Engineer: The target is an M48 family metallopeptidase: MTGTVAGCREKMYREQARLVCTKQAEYYSKMMGVTYGRIAIKNTRTRWGSCSSLGNLNFHWKLVLMPPAILDYVVIHELAHRKEMNHSSRFWAEVEKILPDYRERRKWLKEHGNEY

The starting minibinder is: MSEEEIYEKYREKNNRAFSRYLEKYNEESQILGESPAPEKFLSEGDEIFERMEEDMRELREKEQ

Computed backbone of the complex, before any changes:
Amino acid sequence: MTGTVAGCREKMYREQARLVCTKQAEYYSKMMGVTYGRIAIKNTRTRWGSCSSLGNLNFHWKLVLMPPAILDYVVIHELAHRKEMNHSSRFWAEVEKILPDYRERRKWLKEHGNEY
Amino acid sequence: MSEEEIYEKYREKNNRAFSRYLEKYNEESQILGESPAPEKFLSEGDEIFERMEEDMRELREKEQ
């Protein structure tokens, strides 16, 4: 046991983040026609998500506390790296195919992410 | 109840709240906007963790 209620809370949310990020990655990867490797849940504040060259996905546990549209945006963003490694216009075109409103979601995360 | 049993009790309650939230997750994710569902899930969580803290405090007080 983590020894505090705050530690217990984070532990429960990390379990839920793993469940929902995995569920959404499976759903969107099929839609996008891509595969991915392992999913890891992180507590580092440098990025909300990442995708390694091997296709391993990393997501911050606090995504489960954000609106579903934001979690999905981060999942789709990282899956798009399976088609385009750089944040080129081709990369954003892949994201836009799935999320025509991705600019609003990206803006929300920029404006509100630090509140989490 | 032990601390572990208290933890598991509230983990189960939190997971049930999360399951209700997940039932509409893809619907809620279609449009970024105002929705009561994320706030309801978080509010239920806050209440759950308050009650867990109370039960933990009561357990420790019984040991005195």
């Amino acid at each position: 046991m983590t020894g505090t209620v705050a530690g217990c809370r984070e532990k429960m949310y990390r379990e839920q983040a793993r469940l929902v990020c995995t569920k959404q990655a499976e759903y969107y990867s099929k839609m996008m026609g891509v595969t991915y490797g392992r999913i890891a849940i992180k507590n580092t504040r440098t990025r909300w998500g990442s995708c390694s060259s091997l296709g391993n996905l990393n997501f911050h546990w606090k995504l489960v506390l954000m609106p579903p549209a934001i979690l999905d945006y981060v999942v789709i963003h990282e899956l798009a790296h399976r088609k385009e490694m750089n944040h080129s216009s081709r990369f954003w075109a892949e994201v836009e195919k799935i999320l025509p409103d991705y600019r609003e979601r990206r803006k929300w995360l920029k404006e509100h992410g630090n509140e989490y | 109840m032990s601390e572990e049993e208290i933890y598991e009790k509230y983990r189960e309650k939190n997971n049930r709240a999360f399951s209700r939230y997940l039932e509409k997750y893809n619907e809620e994710s279609q449009i970024l906007g105002e929705s009561p569902a994320p706030e309801k899930f978080l509010s239920e969580g806050d209440e759950i963790f308050e009650r867990m803290e109370e039960d933990m405090r009561e357990l420790r007080e019984k040991e005195q």

Analyst: All structures and binding effects here are computed, and only experiments could confirm them.

Engineer: What does F18Y do in the binder's first helix?

Analyst: Predicted affinity falls sharply, so the starting design remains our reference. Either ring lies against target Q16, V20 and V64, but binder N14 loses its hydrogen bond to Q16, and binder Y25 leaves target V20 and Q24. Despite gains elsewhere, the added hydroxyl may fit this partly nonpolar site poorly.

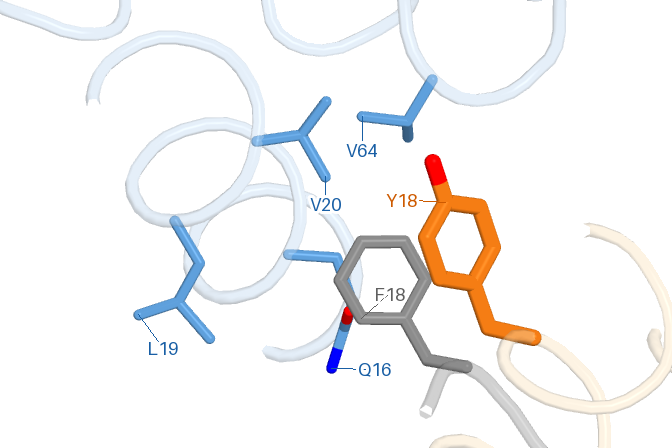
F18Y, with the old side chain gray, the new one orange, and target Q16, L19, V20 and V64 blue. Only one of the repeated predictions is pictured each time, with dashes for its possible hydrogen bonds; the description keeps to bonds found in a majority of the models.

Engineer: And M52F, in the second helix?

Analyst: It lowers predicted affinity. Methionine touches target V5, C8 and M12, while phenylalanine misses M12. A flexible chain probably follows this surface better than a rigid ring.

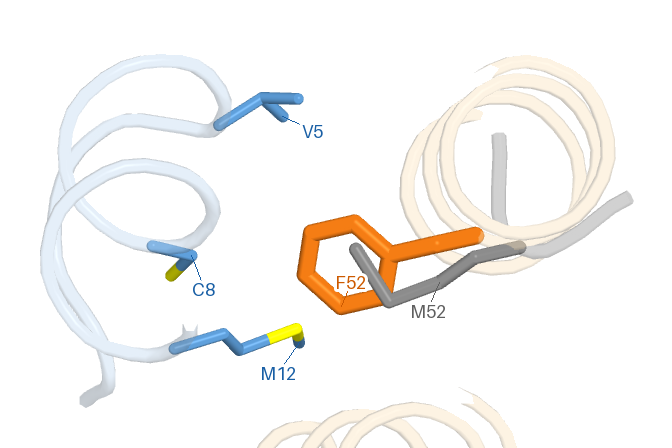
M52F beside target V5, C8 and M12.

Engineer: What about F49A, a turn away?

Analyst: Predicted affinity falls. Phenylalanine covers target R9, M12 and Y13, whereas alanine reaches only C8 and R9. Binder R11 also loses its salt bridge to target E15. A methyl group seems too small for this patch.

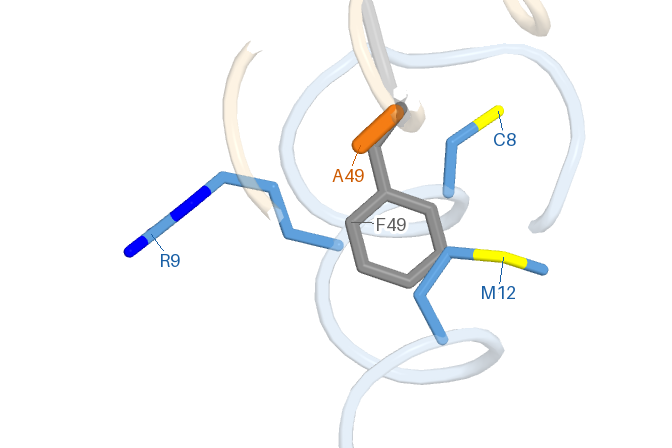
F49A near target C8, R9 and M12, with the old binder overlaid on the new pose.

Engineer: How does N15G fare in the first helix?

Analyst: Predicted affinity holds steady, and the swap is not kept. Glycine gives up asparagine's hydrogen bond to target Q16, suggesting that this bond contributes little.

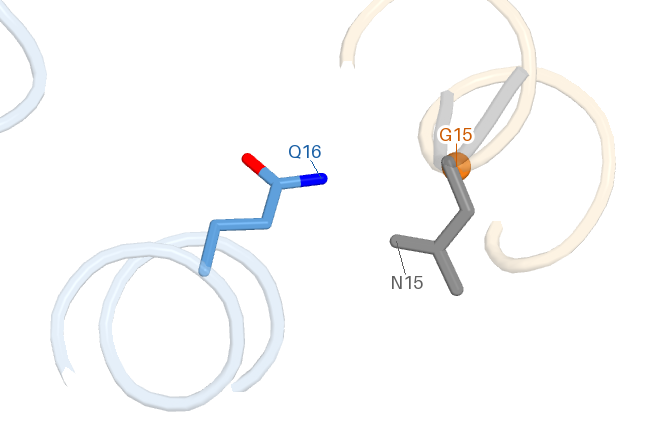
N15G beside target Q16.

Engineer: What happens with L42Y in the second helix?

Analyst: This variant's predicted affinity drops. Both side chains meet target L65, but binder N15 loses its bond to target Q16, and binder M52 leaves target V5. The larger ring may disturb how the helices sit.

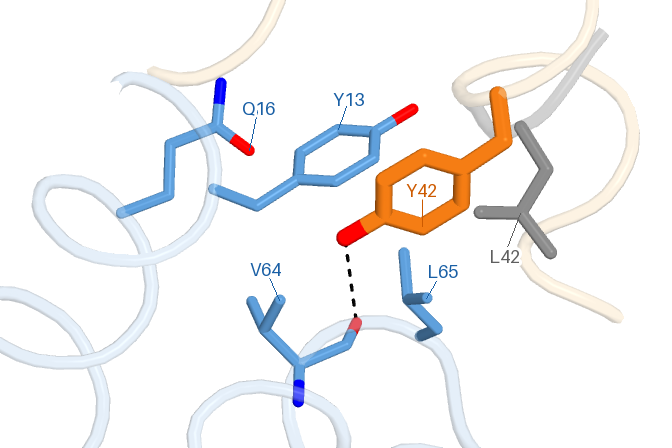
L42Y with target Y13, Q16, V64 and L65.

Engineer: And S29T, near the end of the first helix?

Analyst: Predicted affinity goes down. Serine nestles against target P68 and D72, hydrogen-bonding to D72 and, through its backbone, to target R105. Threonine keeps no consistent contact, perhaps because its extra methyl prevents such a close approach.

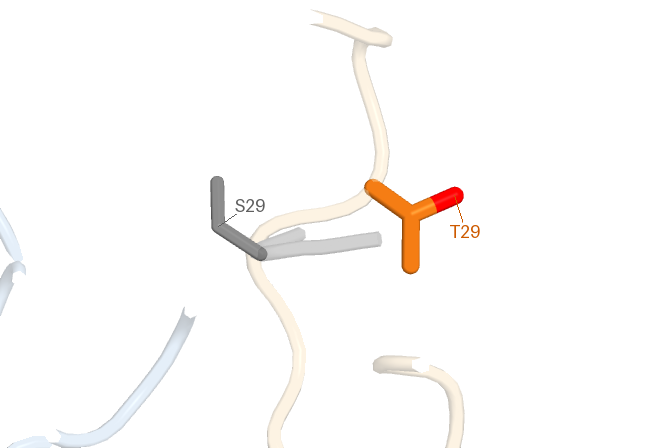
S29T, with the old binder overlaid on the new pose.

Engineer: What does F49Y do?

Analyst: It reduces predicted affinity. Tyrosine keeps target R9 and gains V5, but loses M12 and Y13. Alanine loses those same partners, so covering them with a nonpolar ring appears important.

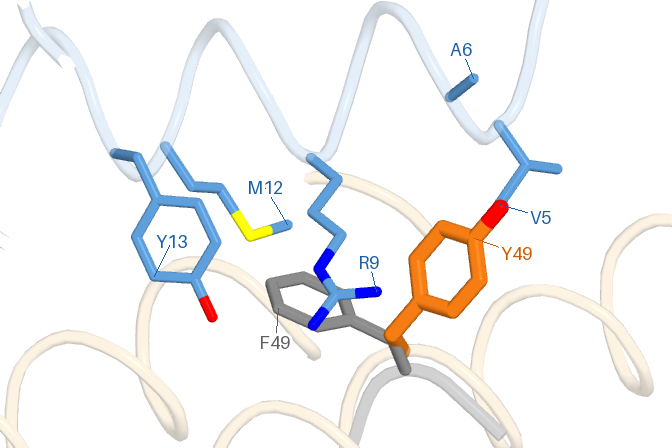
F49Y among target V5, A6, R9, M12 and Y13.

Engineer: How about R60H, late in the second helix?

Analyst: Predicted affinity is essentially unchanged. Arginine only grazes target G3, and histidine finds no lasting partner, so there seems little to lose.

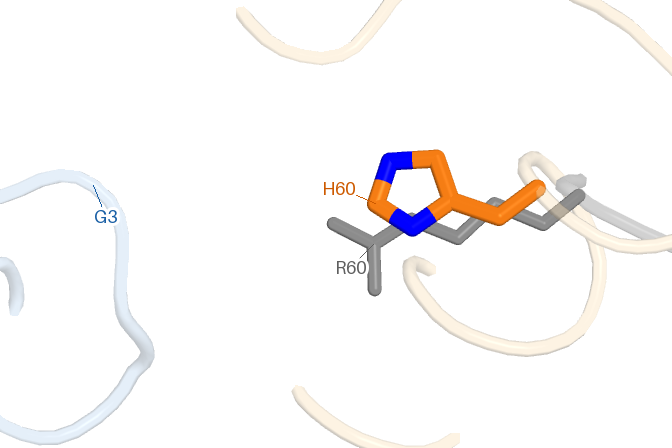
R60H near target G3.

Engineer: And Y7A, early in the first helix?

Analyst: Predicted affinity falls, leaving the starting design as the reference. Tyrosine spans target M1, C8, K11 and M12, while alanine merely brushes M12. Losing that broad coverage is the likely cost.

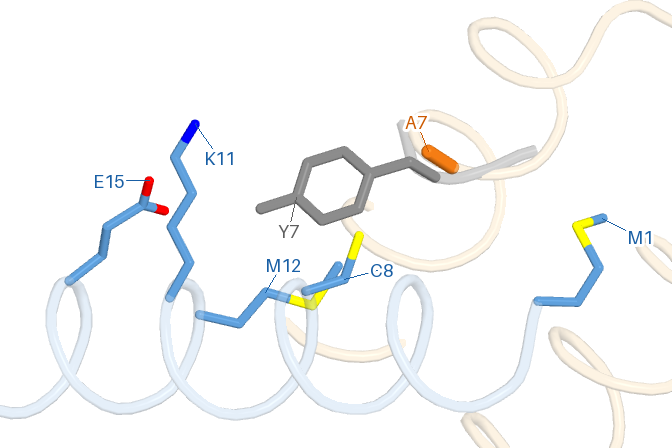
Y7A with target M1, C8, K11, M12 and E15.

Engineer: What comes of N14L, further along that helix?

Analyst: Predicted affinity rises, and this variant becomes the reference. Asparagine touches target M12 and hydrogen-bonds to Q16. Leucine rests against M12, Y13 and Q16, with its backbone bonding to Q16, and binder F49 gains target V5. The side chain may fit better, and leucine also favors a helix more than asparagine does.

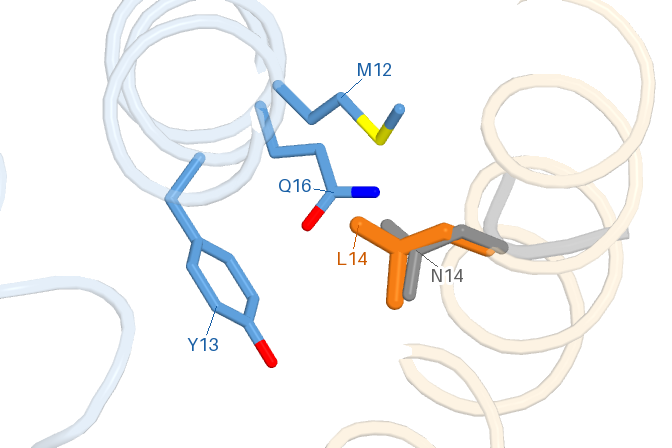
N14L beside target M12, Y13 and Q16.

Engineer: From there, what does L14Q do?

Analyst: Predicted affinity stays about level, so leucine remains. Glutamine retains target M12 and the backbone bond to Q16, but no longer rests against Y13 or Q16. Leucine's extra contacts therefore seem insufficient to explain its advantage over asparagine. Helix preference, which glutamine shares, may matter more.

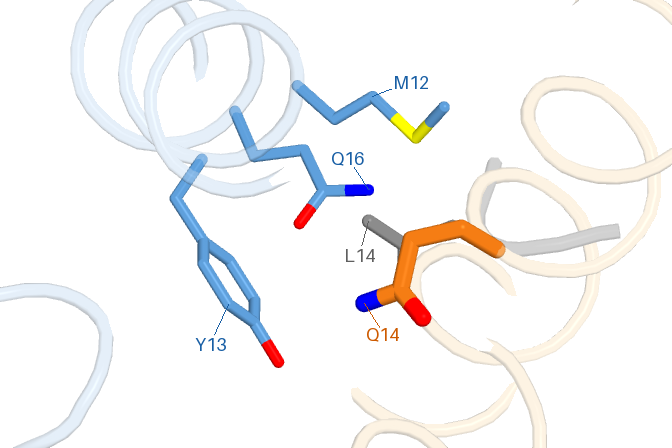
L14Q beside target M12, Y13 and Q16.

Engineer: What about P38W, at the start of the second helix?

Analyst: Predicted affinity rises, making N14L+P38W the reference. Proline meets only target P68. Tryptophan extends across L65, M66, P67 and P68 and hydrogen-bonds to the backbone of L65 and M66. Binder Y25 gains bonds to target D72 and the P68 backbone, although binder Y21 and E28 leave P68. Wider coverage of this nonpolar stretch plausibly drives the gain.

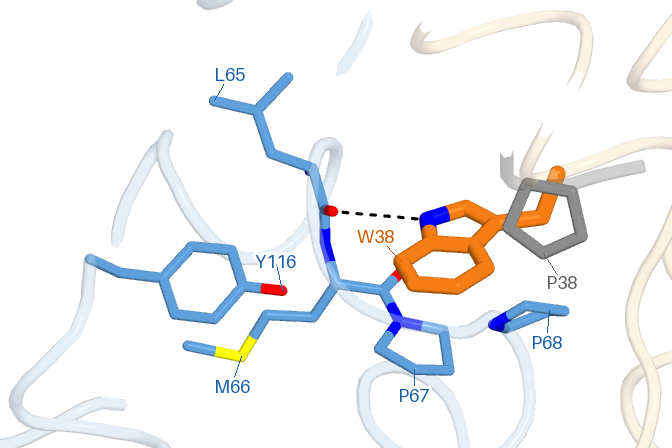
P38W with target L65, M66, P67, P68 and Y116.

Engineer: And N26H in the first helix?

Analyst: There is no clear shift in predicted affinity. Asparagine's hydrogen bond to target Q24 disappears, and histidine only skims target Y27. That bond appears dispensable, though the reference keeps asparagine.

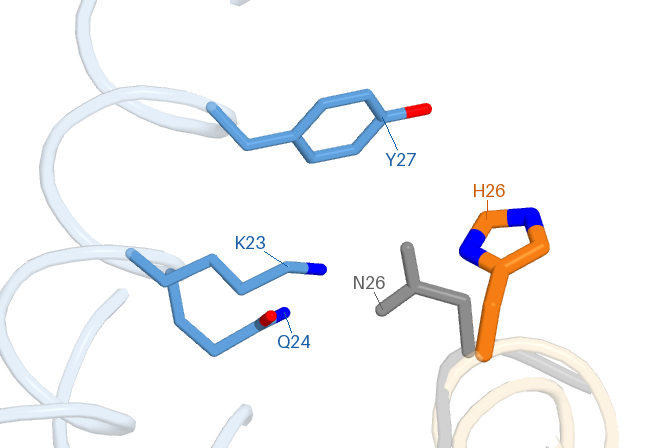
N26H near target K23, Q24 and Y27.

Engineer: How does the neighboring swap, Y25M, fare?

Analyst: Predicted affinity is much the same, and tyrosine stays. Methionine loses the bonds to target D72 and the P68 backbone, yet still touches V20, Q24 and P68 and adds L71. Nonpolar contact may be enough here.

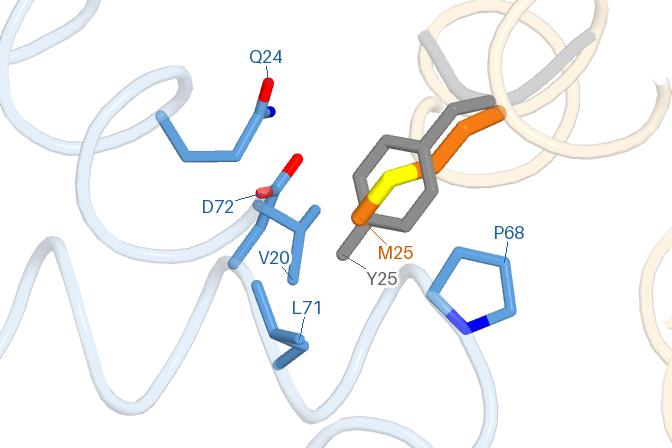
Y25M among target V20, Q24, P68, L71 and D72.

Engineer: What does W38F do?

Analyst: It leaves predicted affinity about where it is, so tryptophan is retained. Phenylalanine covers the same target stretch, L65 through P68, without the hydrogen bonds. This suggests that the aromatic surface is what counts.

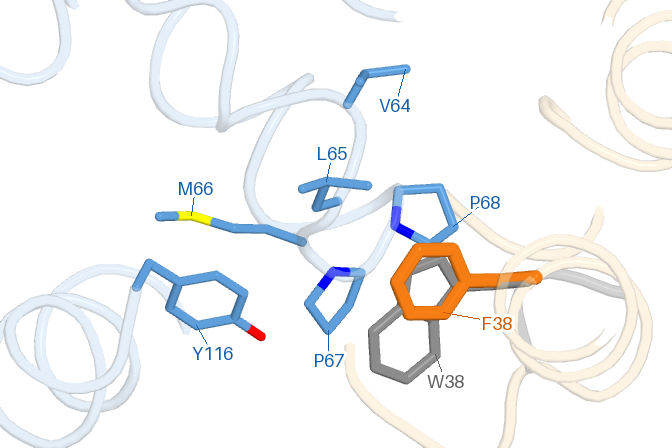
W38F with target V64 through P68 and Y116.

Engineer: And F18H?

Analyst: Predicted affinity hardly moves, and phenylalanine stays. It contacts target Q16, L19, V20 and V64 in the reference, while histidine keeps only Q16. The contacts don't explain this tolerance. Tyrosine's earlier penalty may reflect length more than polarity, though the reference has since changed.

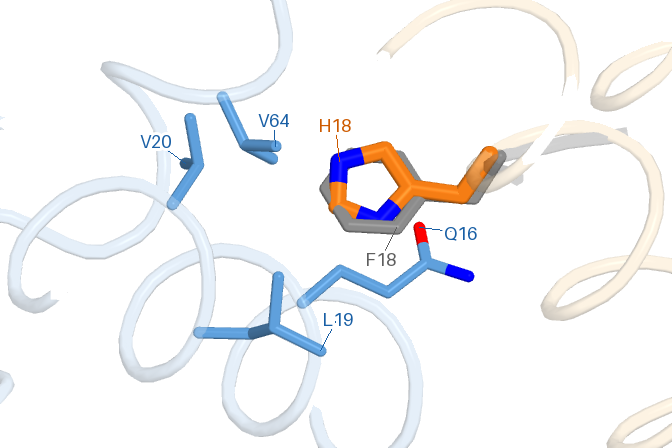
F18H beside target Q16, L19, V20 and V64.

Engineer: What about E3F, near the binder's N-terminus?

Analyst: Predicted affinity is about equal, and the swap is not adopted. Glutamate scarcely reaches target M1, whereas phenylalanine lies against M1 and C8. Meanwhile binder Y25 loses its bond to target D72. Added contact at this edge brings no evident net benefit.

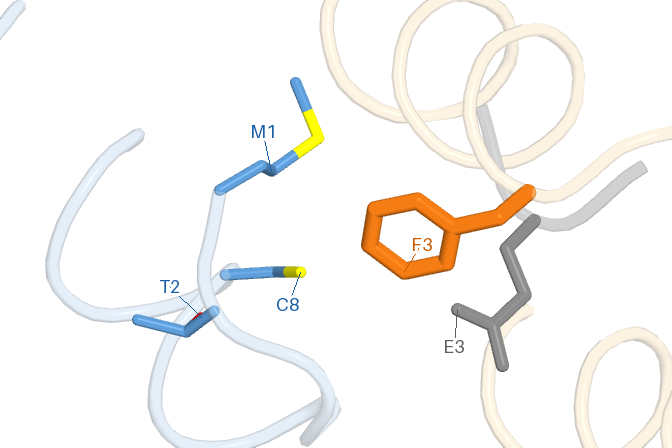
E3F near target M1, T2 and C8.

Engineer: Which design comes out best overall?

Analyst: N14L+P38W, whose predicted affinity is far above the starting design's: MSEEEIYEKYREKLNRAFSRYLEKYNEESQILGESPAWEKFLSEGDEIFERMEEDMRELREKEQ

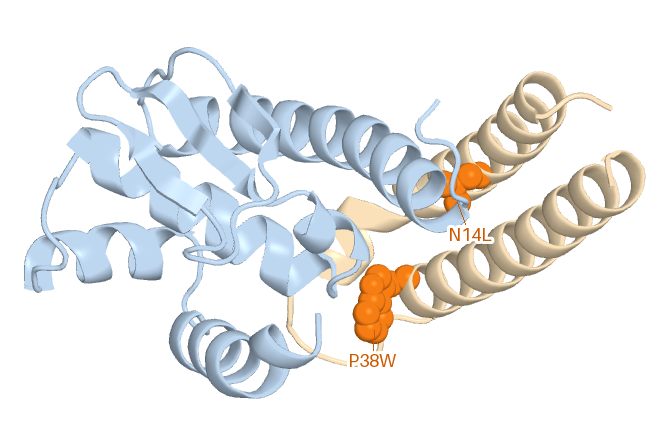
The final complex, with the target pale blue, the binder pale orange, and the N14L+P38W side chains as orange spheres.

Engineer: So what does this target want from a binder?

Analyst: The predictions favor well-fitted coverage of two largely nonpolar areas. Around target C8, M12 and Y13, they favor binder Y7's broad ring, F49's nonpolar ring and M52's flexible chain, with helix-friendly leucine or glutamine at position 14. Along target L65 through P68, they favor tryptophan or phenylalanine at binder position 38 and leucine at 42. Nearby, binder position 29 does better with small serine against target D72.

Binder position 18 accepts phenylalanine or histidine, and 25 accepts tyrosine or methionine. The side-chain hydrogen bonds at 15, 25, 26 and 38 each look optional. The predictions argue against trimming binder Y7 or F49 to alanine, adding a hydroxyl to F18 or F49, or adding bulk through S29T, L42Y or M52F.